Designing a nanobody against MutT

The target was the DNA mismatch repair protein MutT from Bacillales.

Target sequence: MQKIEATLLTMVIVHNEKSGEILLVNRPSKRGFPGYLGPGGKIELTESFAEGAVRELREETGLLVNPEDLIYKGVDEYILLDEGYRYIVFNYVATKYEGNLLENAPEGEPRWVSKEEVADLPMQSWFRRRLPYFFQEGTFEISIHLKNFESSPLKESVRKIG

Starting nanobody, numbered sequentially rather than by an antibody scheme: QVQLVESGGGMVQPGGSLRLSCAASGFTIREHDTHWVRRAPGKGPEWVSTIADESRTTYYADSVKGRFTISRDNAKNTLYLQMNSLKPEDTALYYCAKEGDIPSREANPYDYWGQGTQVTVSS

Structure prediction before any mutation:
Amino acid sequence: MQKIEATLLTMVIVHNEKSGEILLVNRPSKRGFPGYLGPGGKIELTESFAEGAVRELREETGLLVNPEDLIYKGVDEYILLDEGYRYIVFNYVATKYEGNLLENAPEGEPRWVSKEEVADLPMQSWFRRRLPYFFQEGTFEISIHLKNFESSPLKESVRKIG
Amino acid sequence: QVQLVESGGGMVQPGGSLRLSCAASGFTIREHDTHWVRRAPGKGPEWVSTIADESRTTYYADSVKGRFTISRDNAKNTLYLQMNSLKPEDTALYYCAKEGDIPSREANPYDYWGQGTQVTVSS
């Protein structure tokens, strides 16, 4: 059986339904381009994706979410044809949460931002393109084909499921 | 075959100006977020400025905002940094850097940069 090598990641956008704000992390410049990004990261070997998502959320922001309360939004993947490799991100929204934001967060300041503010915030171009899909109905499946991690995308496919 | 070649550095007195250039080959500069990064003596890399691939929106570190301007010439495949009102603390080796389109929260996107160009600001 041929194996496909991949990096598996999660992202959780916490949404305060009363204020309409979302929780993003303002990454410091020492990690490269500073800017706002959703909480998330690589899963650990022994975790489900939901377990990894809530763990990263807690570690980066201090917020506590039960994995059962996550709303699955879909997957985006980056298929590196010449490398035989993939990056795969499992995406969630959370509207039920407890706890308080960390004051000295390890990945940068967690901050509630309005959807109006988002247009003016510094963030990586790929994340800016993904953010609207978190707030559309149903789930998304986005596939991006590249020759390698240095090339421009050859093809992008977007599917709304559900 | 990604290659980035910085130029335009030199010695300048405080208050002076320099314009850095970064010639890119092996990729199309407008299709990526591209950055200026600097490394002062005895310090790690410090992000300076970014120009985004889609909107051409520019971003600056607080320490250089209002003094530095990032731009690019897509026809020449070249990134620029106009540095005005230079201060001694701007002394550093300046690199341009390419960021990929892949979301890597732990990867250092600056693995694709050149040899750097030295900027020295002294009276």

Every structure described here, and every gain, loss or tie, was computed rather than measured.

1. The first variant was A52H+I102L. The binder's Ala52, in CDR2, only grazed target Ser125, while Ile102, in CDR3, rested against target Leu80, Tyr87 and Phe149. The variant ranked worse, and the starting design remained the template. No reliable pose emerged, so the contacts could not explain the loss.

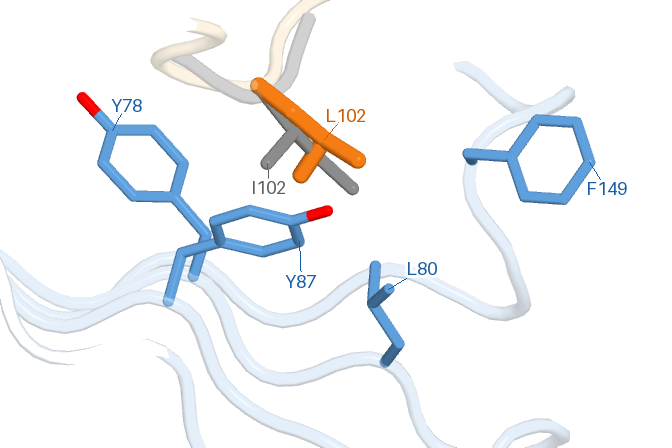
I102L, with the old side chain gray, the new one orange, and target Tyr78, Leu80, Tyr87 and Phe149 blue. The close-ups each come from a single predicted structure, whose polar contacts are dashed; the text goes by what most predictions agree on, which may be fewer bonds.

2. G100P+R105N altered CDR3. Gly100 brushed target Phe149; Arg105 lay against target Leu37 and Gly40, hydrogen-bonded to the Gly38 and Gly40 backbones and formed a salt bridge with Glu60. The modelled interface improved, and this became the template. Pro100 packed against Phe149, whereas Asn105 only skimmed target Gly41 and Lys42. Proline may have stiffened the loop, or burying arginine may have cost more than its bonds repaid.

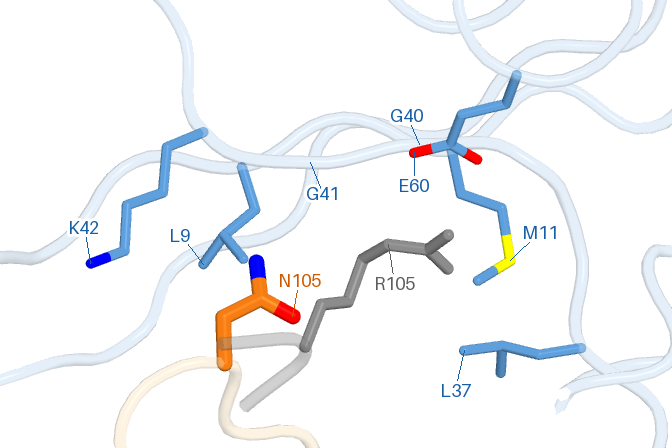
R105N among target Leu37, Gly40, Gly41, Lys42 and Glu60.

3. D111G removed a CDR3 aspartate that scarcely reached target Phe149. Predicted affinity fell sharply, and the substitution was dropped. The variant could not be placed with confidence. With so little direct contact, Asp111 may have mattered by supporting the loop's shape, which a flexible glycine would loosen.

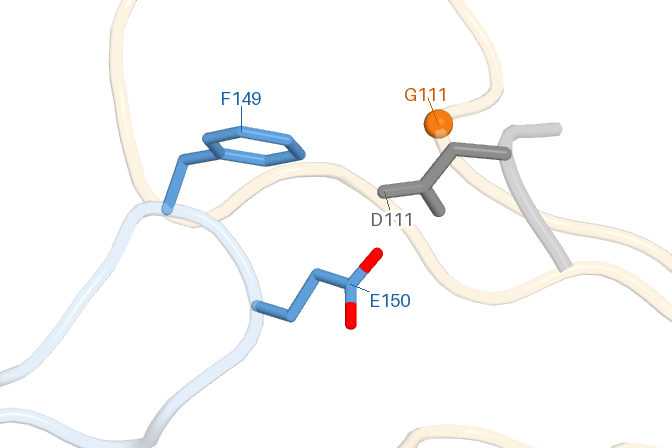
D111G near target Phe149 and Glu150.

4. S55R replaced a CDR2 serine that had no lasting contact with the target. The result was a predicted loss, so serine stayed. Arg55 lay against target Arg128, and repulsion between the two positive charges probably outweighed the added packing.

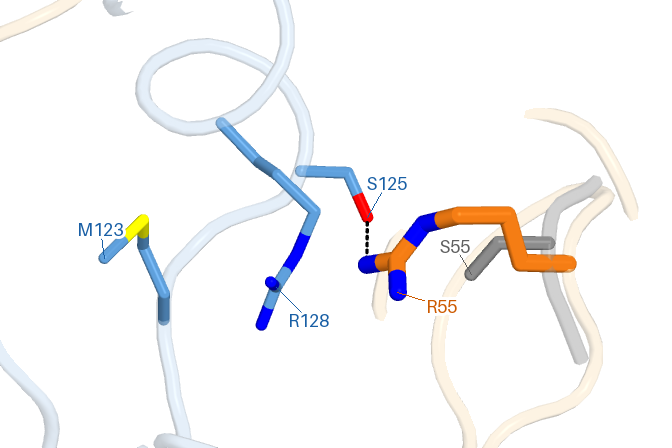
S55R beside target Met123, Ser125 and Arg128.

5. P103I changed the CDR3 proline that sat against target Tyr78 and Trp126. It was predicted to weaken binding and was discarded. Ile103 still met Tyr78 but missed Trp126. Proline's compact ring, or the bend it imposed on the backbone, apparently suited this aromatic surface.

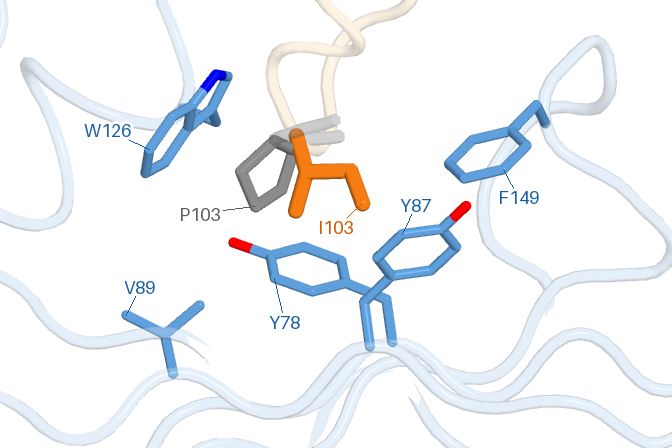
P103I with target Tyr78, Tyr87, Val89 and Trp126.

6. D33M+N105R combined a CDR1 substitution with a return to arginine in CDR3. Asp33 hydrogen-bonded to the side chain and backbone of target Ser125, and Asn105 lightly touched target Gly41 and Lys42. The modelled interface deteriorated, and the template stood. Arg105 regained its salt bridge to target Glu60, but Met33 traded the Ser125 bonds for packing against target Pro122 and Met123. Polar links to target Gln124, Arg128 and Arg129 also vanished. That disruption was a plausible cause, though arginine may have contributed.

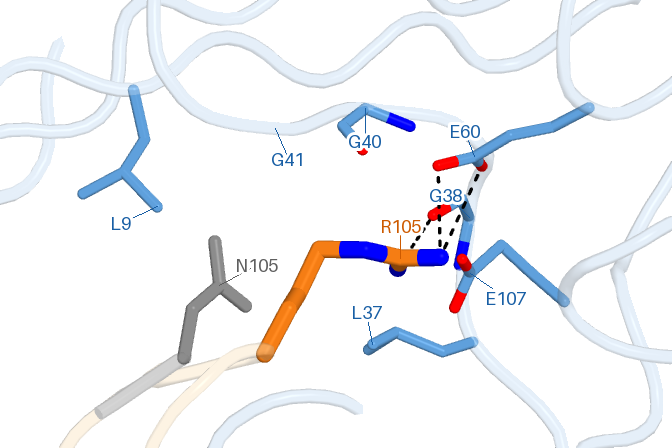
N105R among target Leu37, Gly38, Gly40 and Glu60.

7. Next came D101S+S104T in CDR3. Asp101 formed a salt bridge with target Arg129, while Ser104 had no steady partner. Predicted affinity rose, and both substitutions were carried forward. Ser101 hydrogen-bonded to the target backbone at Phe149, Glu150 and Ser151, and binder Pro109 met target Arg31. Thr104 found no partner either, so the small serine's fit to that backbone seemed the likelier explanation, although it was not tested alone.

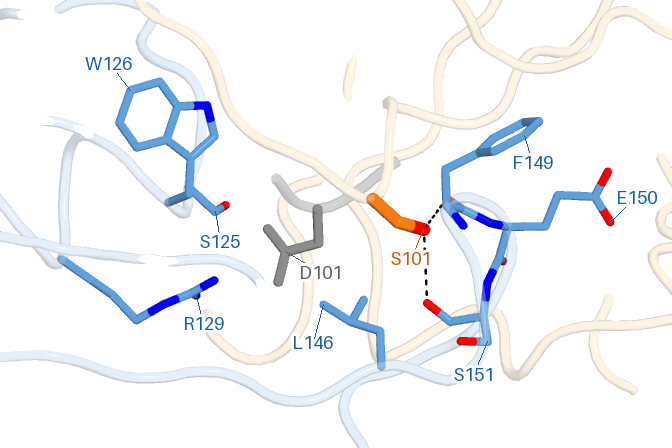
D101S with target Arg129, Phe149, Glu150 and Ser151.

8. E106G removed a CDR3 glutamate that, in this template, only grazed target Lys42. Predicted affinity was about level, and the template was kept. Gly106 brushed target Arg27 and Arg31, suggesting that one marginal contact had simply given way to others.

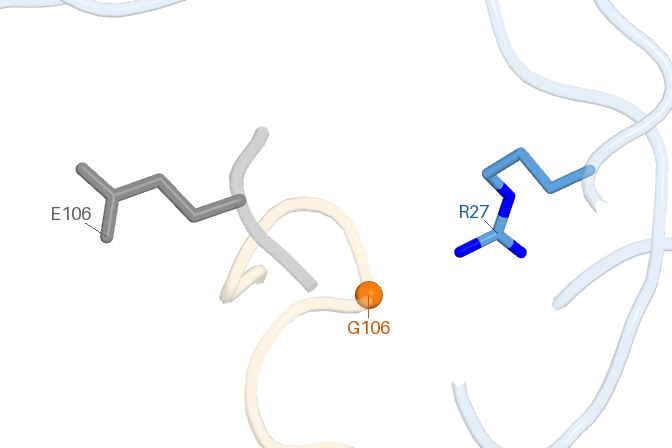
E106G near target Arg27, with the old binder laid onto the new pose.

9. T104I+Y110R+Y112D also lay in CDR3. Thr104 had no steady contact. Tyr110 rested on target Arg31 and Gly32 and hydrogen-bonded to the Phe33 backbone, while Tyr112 packed against and hydrogen-bonded to target Glu150. The variant ranked about the same and was not adopted. Ile104 reached target Leu9 and Tyr87, but neither Arg110 nor Asp112 held on to the target. New hydrophobic packing may have offset the loss of the tyrosines.

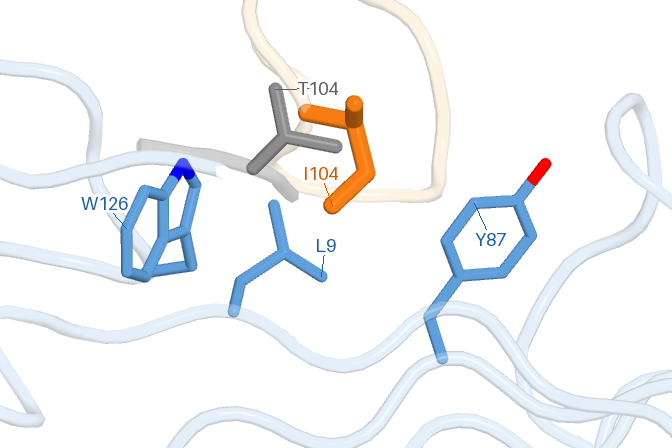
T104I beside target Leu9, Tyr87 and Trp126.

10. H32F+D53S+N105F spanned all three CDRs. His32 hydrogen-bonded to target Ser152, Asp53 bonded to target Ser125 and paired with Arg129, and Asn105 skimmed target Leu9, Leu37, Gly40 and Gly41. A predicted loss left the template unchanged. Phe105 filled a largely hydrophobic target pocket including Leu9, Met11, Leu37, Val89 and Trp126. However, Phe32 made only glancing contacts, Ser53 made no steady ones, and binder Asp33 lost its bonds to Ser125. These polar losses could have masked a benefit in the pocket.

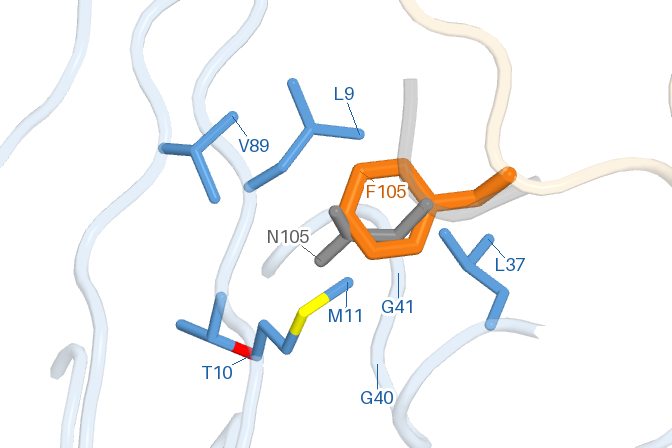
N105F among target Leu9, Met11, Leu37, Gly40 and Val89.

11. H32Y changed only the CDR1 histidine that hydrogen-bonded to target Ser152. It ranked far worse, and histidine was retained. There was no dependable pose to interpret, but together with the phenylalanine variant, the result suggested that larger aromatic rings fitted poorly here.

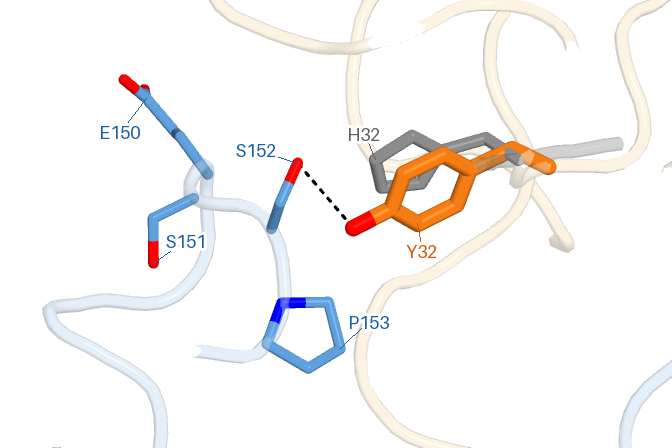
H32Y near target Glu150, Ser151, Ser152 and Pro153.

12. N105M replaced the CDR3 asparagine in loose contact with target Leu9, Leu37, Gly40 and Gly41. This was predicted to strengthen binding, and it entered the template. Met105 nestled against target Leu9, Met11, Leu37 and Val89. The gain belonged to a single substitution, probably because a flexible, nonpolar chain filled a hydrophobic pocket that the short, polar asparagine had left mostly empty.

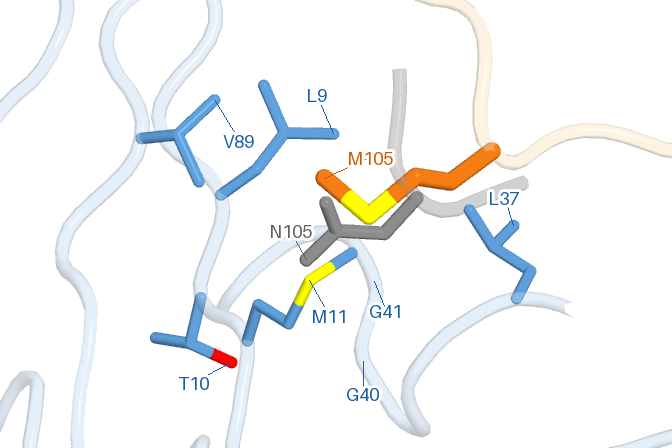
N105M among target Leu9, Met11, Leu37 and Val89.

13. In E99Y+Y110G, both old residues made polar contacts from CDR3. Glu99 packed against and hydrogen-bonded to target Gln124; Tyr110 covered target Gly32 and Phe33 and bonded to the latter's backbone. Predicted affinity fell, and neither substitution was kept. Tyr99 took over the packing and backbone bond at Phe33, while Gly110 had no stable contact. The new tyrosine thus seemed merely to replace the old one, at the price of the Gln124 bond.

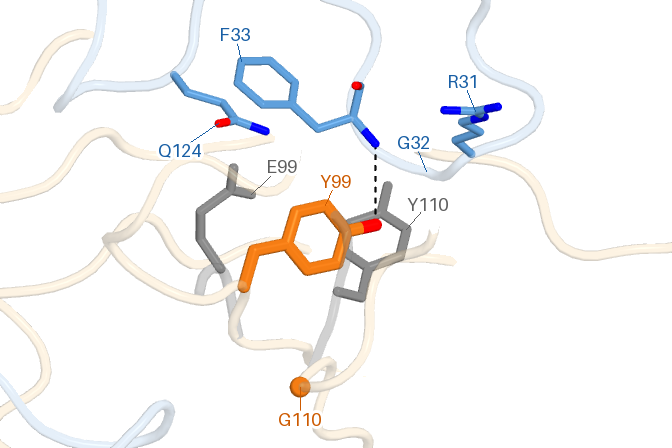
E99Y+Y110G with target Arg31, Gly32, Phe33 and Gln124.

14. E31R+Y59R placed arginines in CDR1 and CDR2. Glu31 hydrogen-bonded to target Ser152, and Tyr59 lay against target Phe33 and Pro122 while bonding to Arg128. The predicted loss was large, and the template stood. No trustworthy pose was obtained. Repulsion between binder Arg59 and target Arg128 would have echoed the result at position 55, but this remained conjecture.

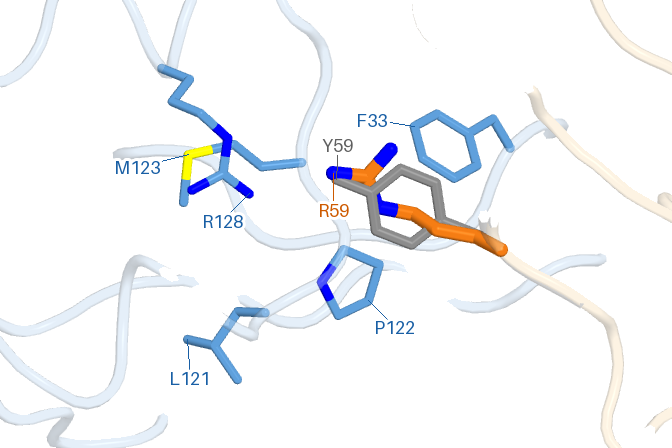
Y59R near target Phe33, Pro122 and Arg128, with the variant laid onto the earlier design's pose.

15. P100V+P103L exchanged two CDR3 prolines. Pro100 now only brushed target Phe149, and Pro103 rested on target Tyr78 and Trp126. The variant ranked worse, so both prolines stayed. Val100 still brushed Phe149, and Leu103 kept both aromatic partners while adding target Leu37 and Val89. Contacts alone did not explain the loss; the loop may have depended on proline's rigidity.

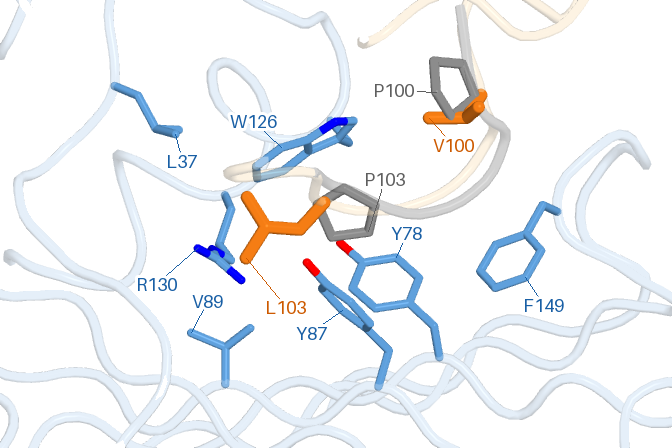
P100V+P103L with target Leu37, Tyr78, Val89, Trp126 and Phe149.

16. E31D+E54Y+I102Y made one substitution in each CDR. Glu31 hydrogen-bonded to target Ser152, Glu54 had no steady partner, and Ile102 sat against target Tyr78, Tyr87 and Phe149. The modelled interface improved, giving a new template. Asp31 kept the Ser152 bond and added packing there, Tyr54 grazed target Arg129 and Pro153, and Tyr102 met the same aromatic cluster. Nearby, binder Pro103 reached target Val89, and the Thr104 backbone bonded to target Gln124. A ring among rings and a closer fit at Ser152 may both have helped, but their shares could not be separated.

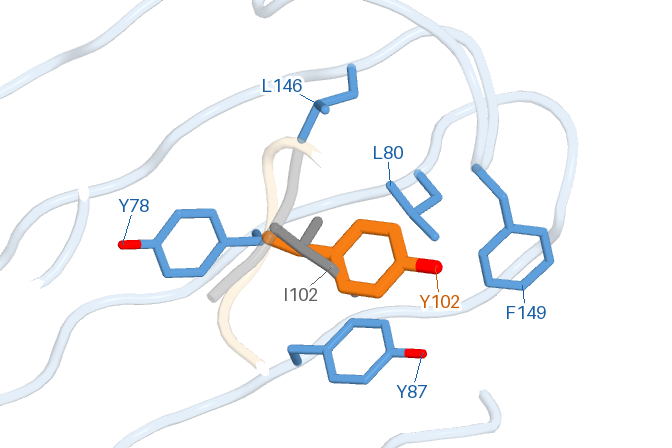
I102Y among target Tyr78, Leu80, Tyr87 and Phe149.

17. Y54R+P103L replaced the CDR2 tyrosine that grazed target Arg129 and Pro153 and the CDR3 proline seated on target Tyr78, Val89 and Trp126. The pair was predicted to weaken binding and was set aside. The pose shifted: Arg54 formed a salt bridge with target Glu156 but approached the positive Arg129, Leu103 lay against target Gln124 instead, and binder Tyr102 lost target Tyr87. Charge repulsion and an altered loop were both plausible causes.

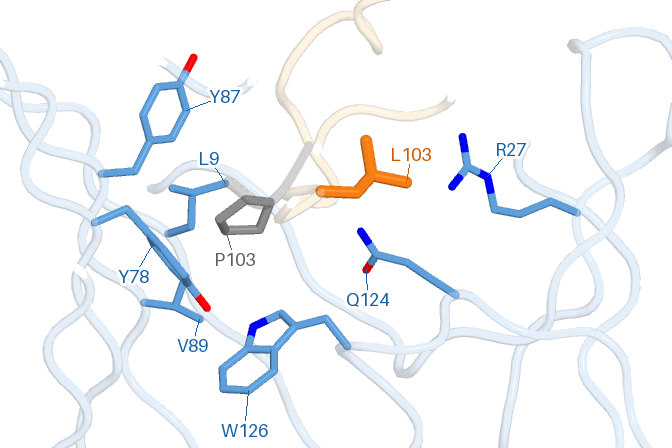
P103L with target Tyr78, Val89, Gln124 and Trp126.

18. D33S+H35G+Y54V changed CDR1 and CDR2. Asp33 packed against and hydrogen-bonded to target Ser125, His35 rested on target Phe33, and Tyr54 skimmed target Arg129 and Pro153. The modelled interface deteriorated markedly, and the template was retained. Ser33 barely reached target Met123 and Ser125, Gly35 lost contact, and Val54 met target Arg128. Binder Asp31 and Glu99 also lost their bonds to target Ser152 and Gln124. Shrinking the two CDR1 side chains probably removed important support, although no substitution was isolated.

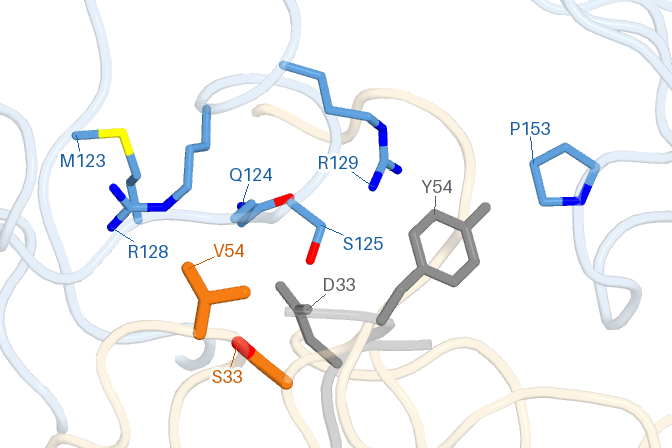
D33S+Y54V with target Met123, Ser125, Arg128, Arg129 and Pro153.

The best design was variant 16, which carried E31D+E54Y+G100P+D101S+I102Y+S104T+R105M relative to the start. It ranked far better than the starting nanobody, and its interface was predicted with moderate confidence.

Final sequence: QVQLVESGGGMVQPGGSLRLSCAASGFTIRDHDTHWVRRAPGKGPEWVSTIADYSRTTYYADSVKGRFTISRDNAKNTLYLQMNSLKPEDTALYYCAKEPSYPTMEANPYDYWGQGTQVTVSS

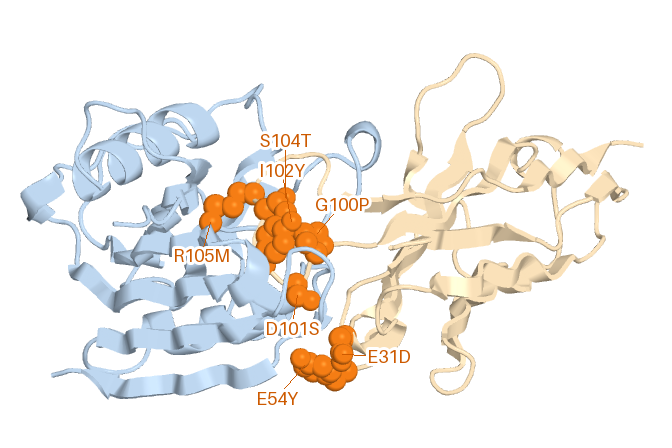
The final complex, with the target pale blue, the binder pale orange and side chains that differ from the start as orange spheres.

Against this target, the predictions favored a CDR3 that matched hydrophobic and aromatic surfaces. The clearest case was methionine at position 105, in the target pocket lined by Leu9, Met11, Leu37 and Val89. They also favored proline at 103, against target Tyr78 and Trp126. Proline at 100, a small polar serine at 101 and an aromatic tyrosine at 102 accompanied predicted gains, but only in combinations.

Around that core, the preferred designs kept polar anchors: binder Asp31 and His32 near target Ser152, Asp33 and Asp53 at target Ser125, and Glu99 at target Gln124. The rings of binder His35, Trp47, Tyr59 and Tyr110 gathered around target Phe33 and its neighbours. The predictions disfavored arginine near target Arg128 and Arg129, larger rings at binder position 32, glycine in place of Asp111, and extra packing bought at the cost of the polar anchors or the loop's prolines.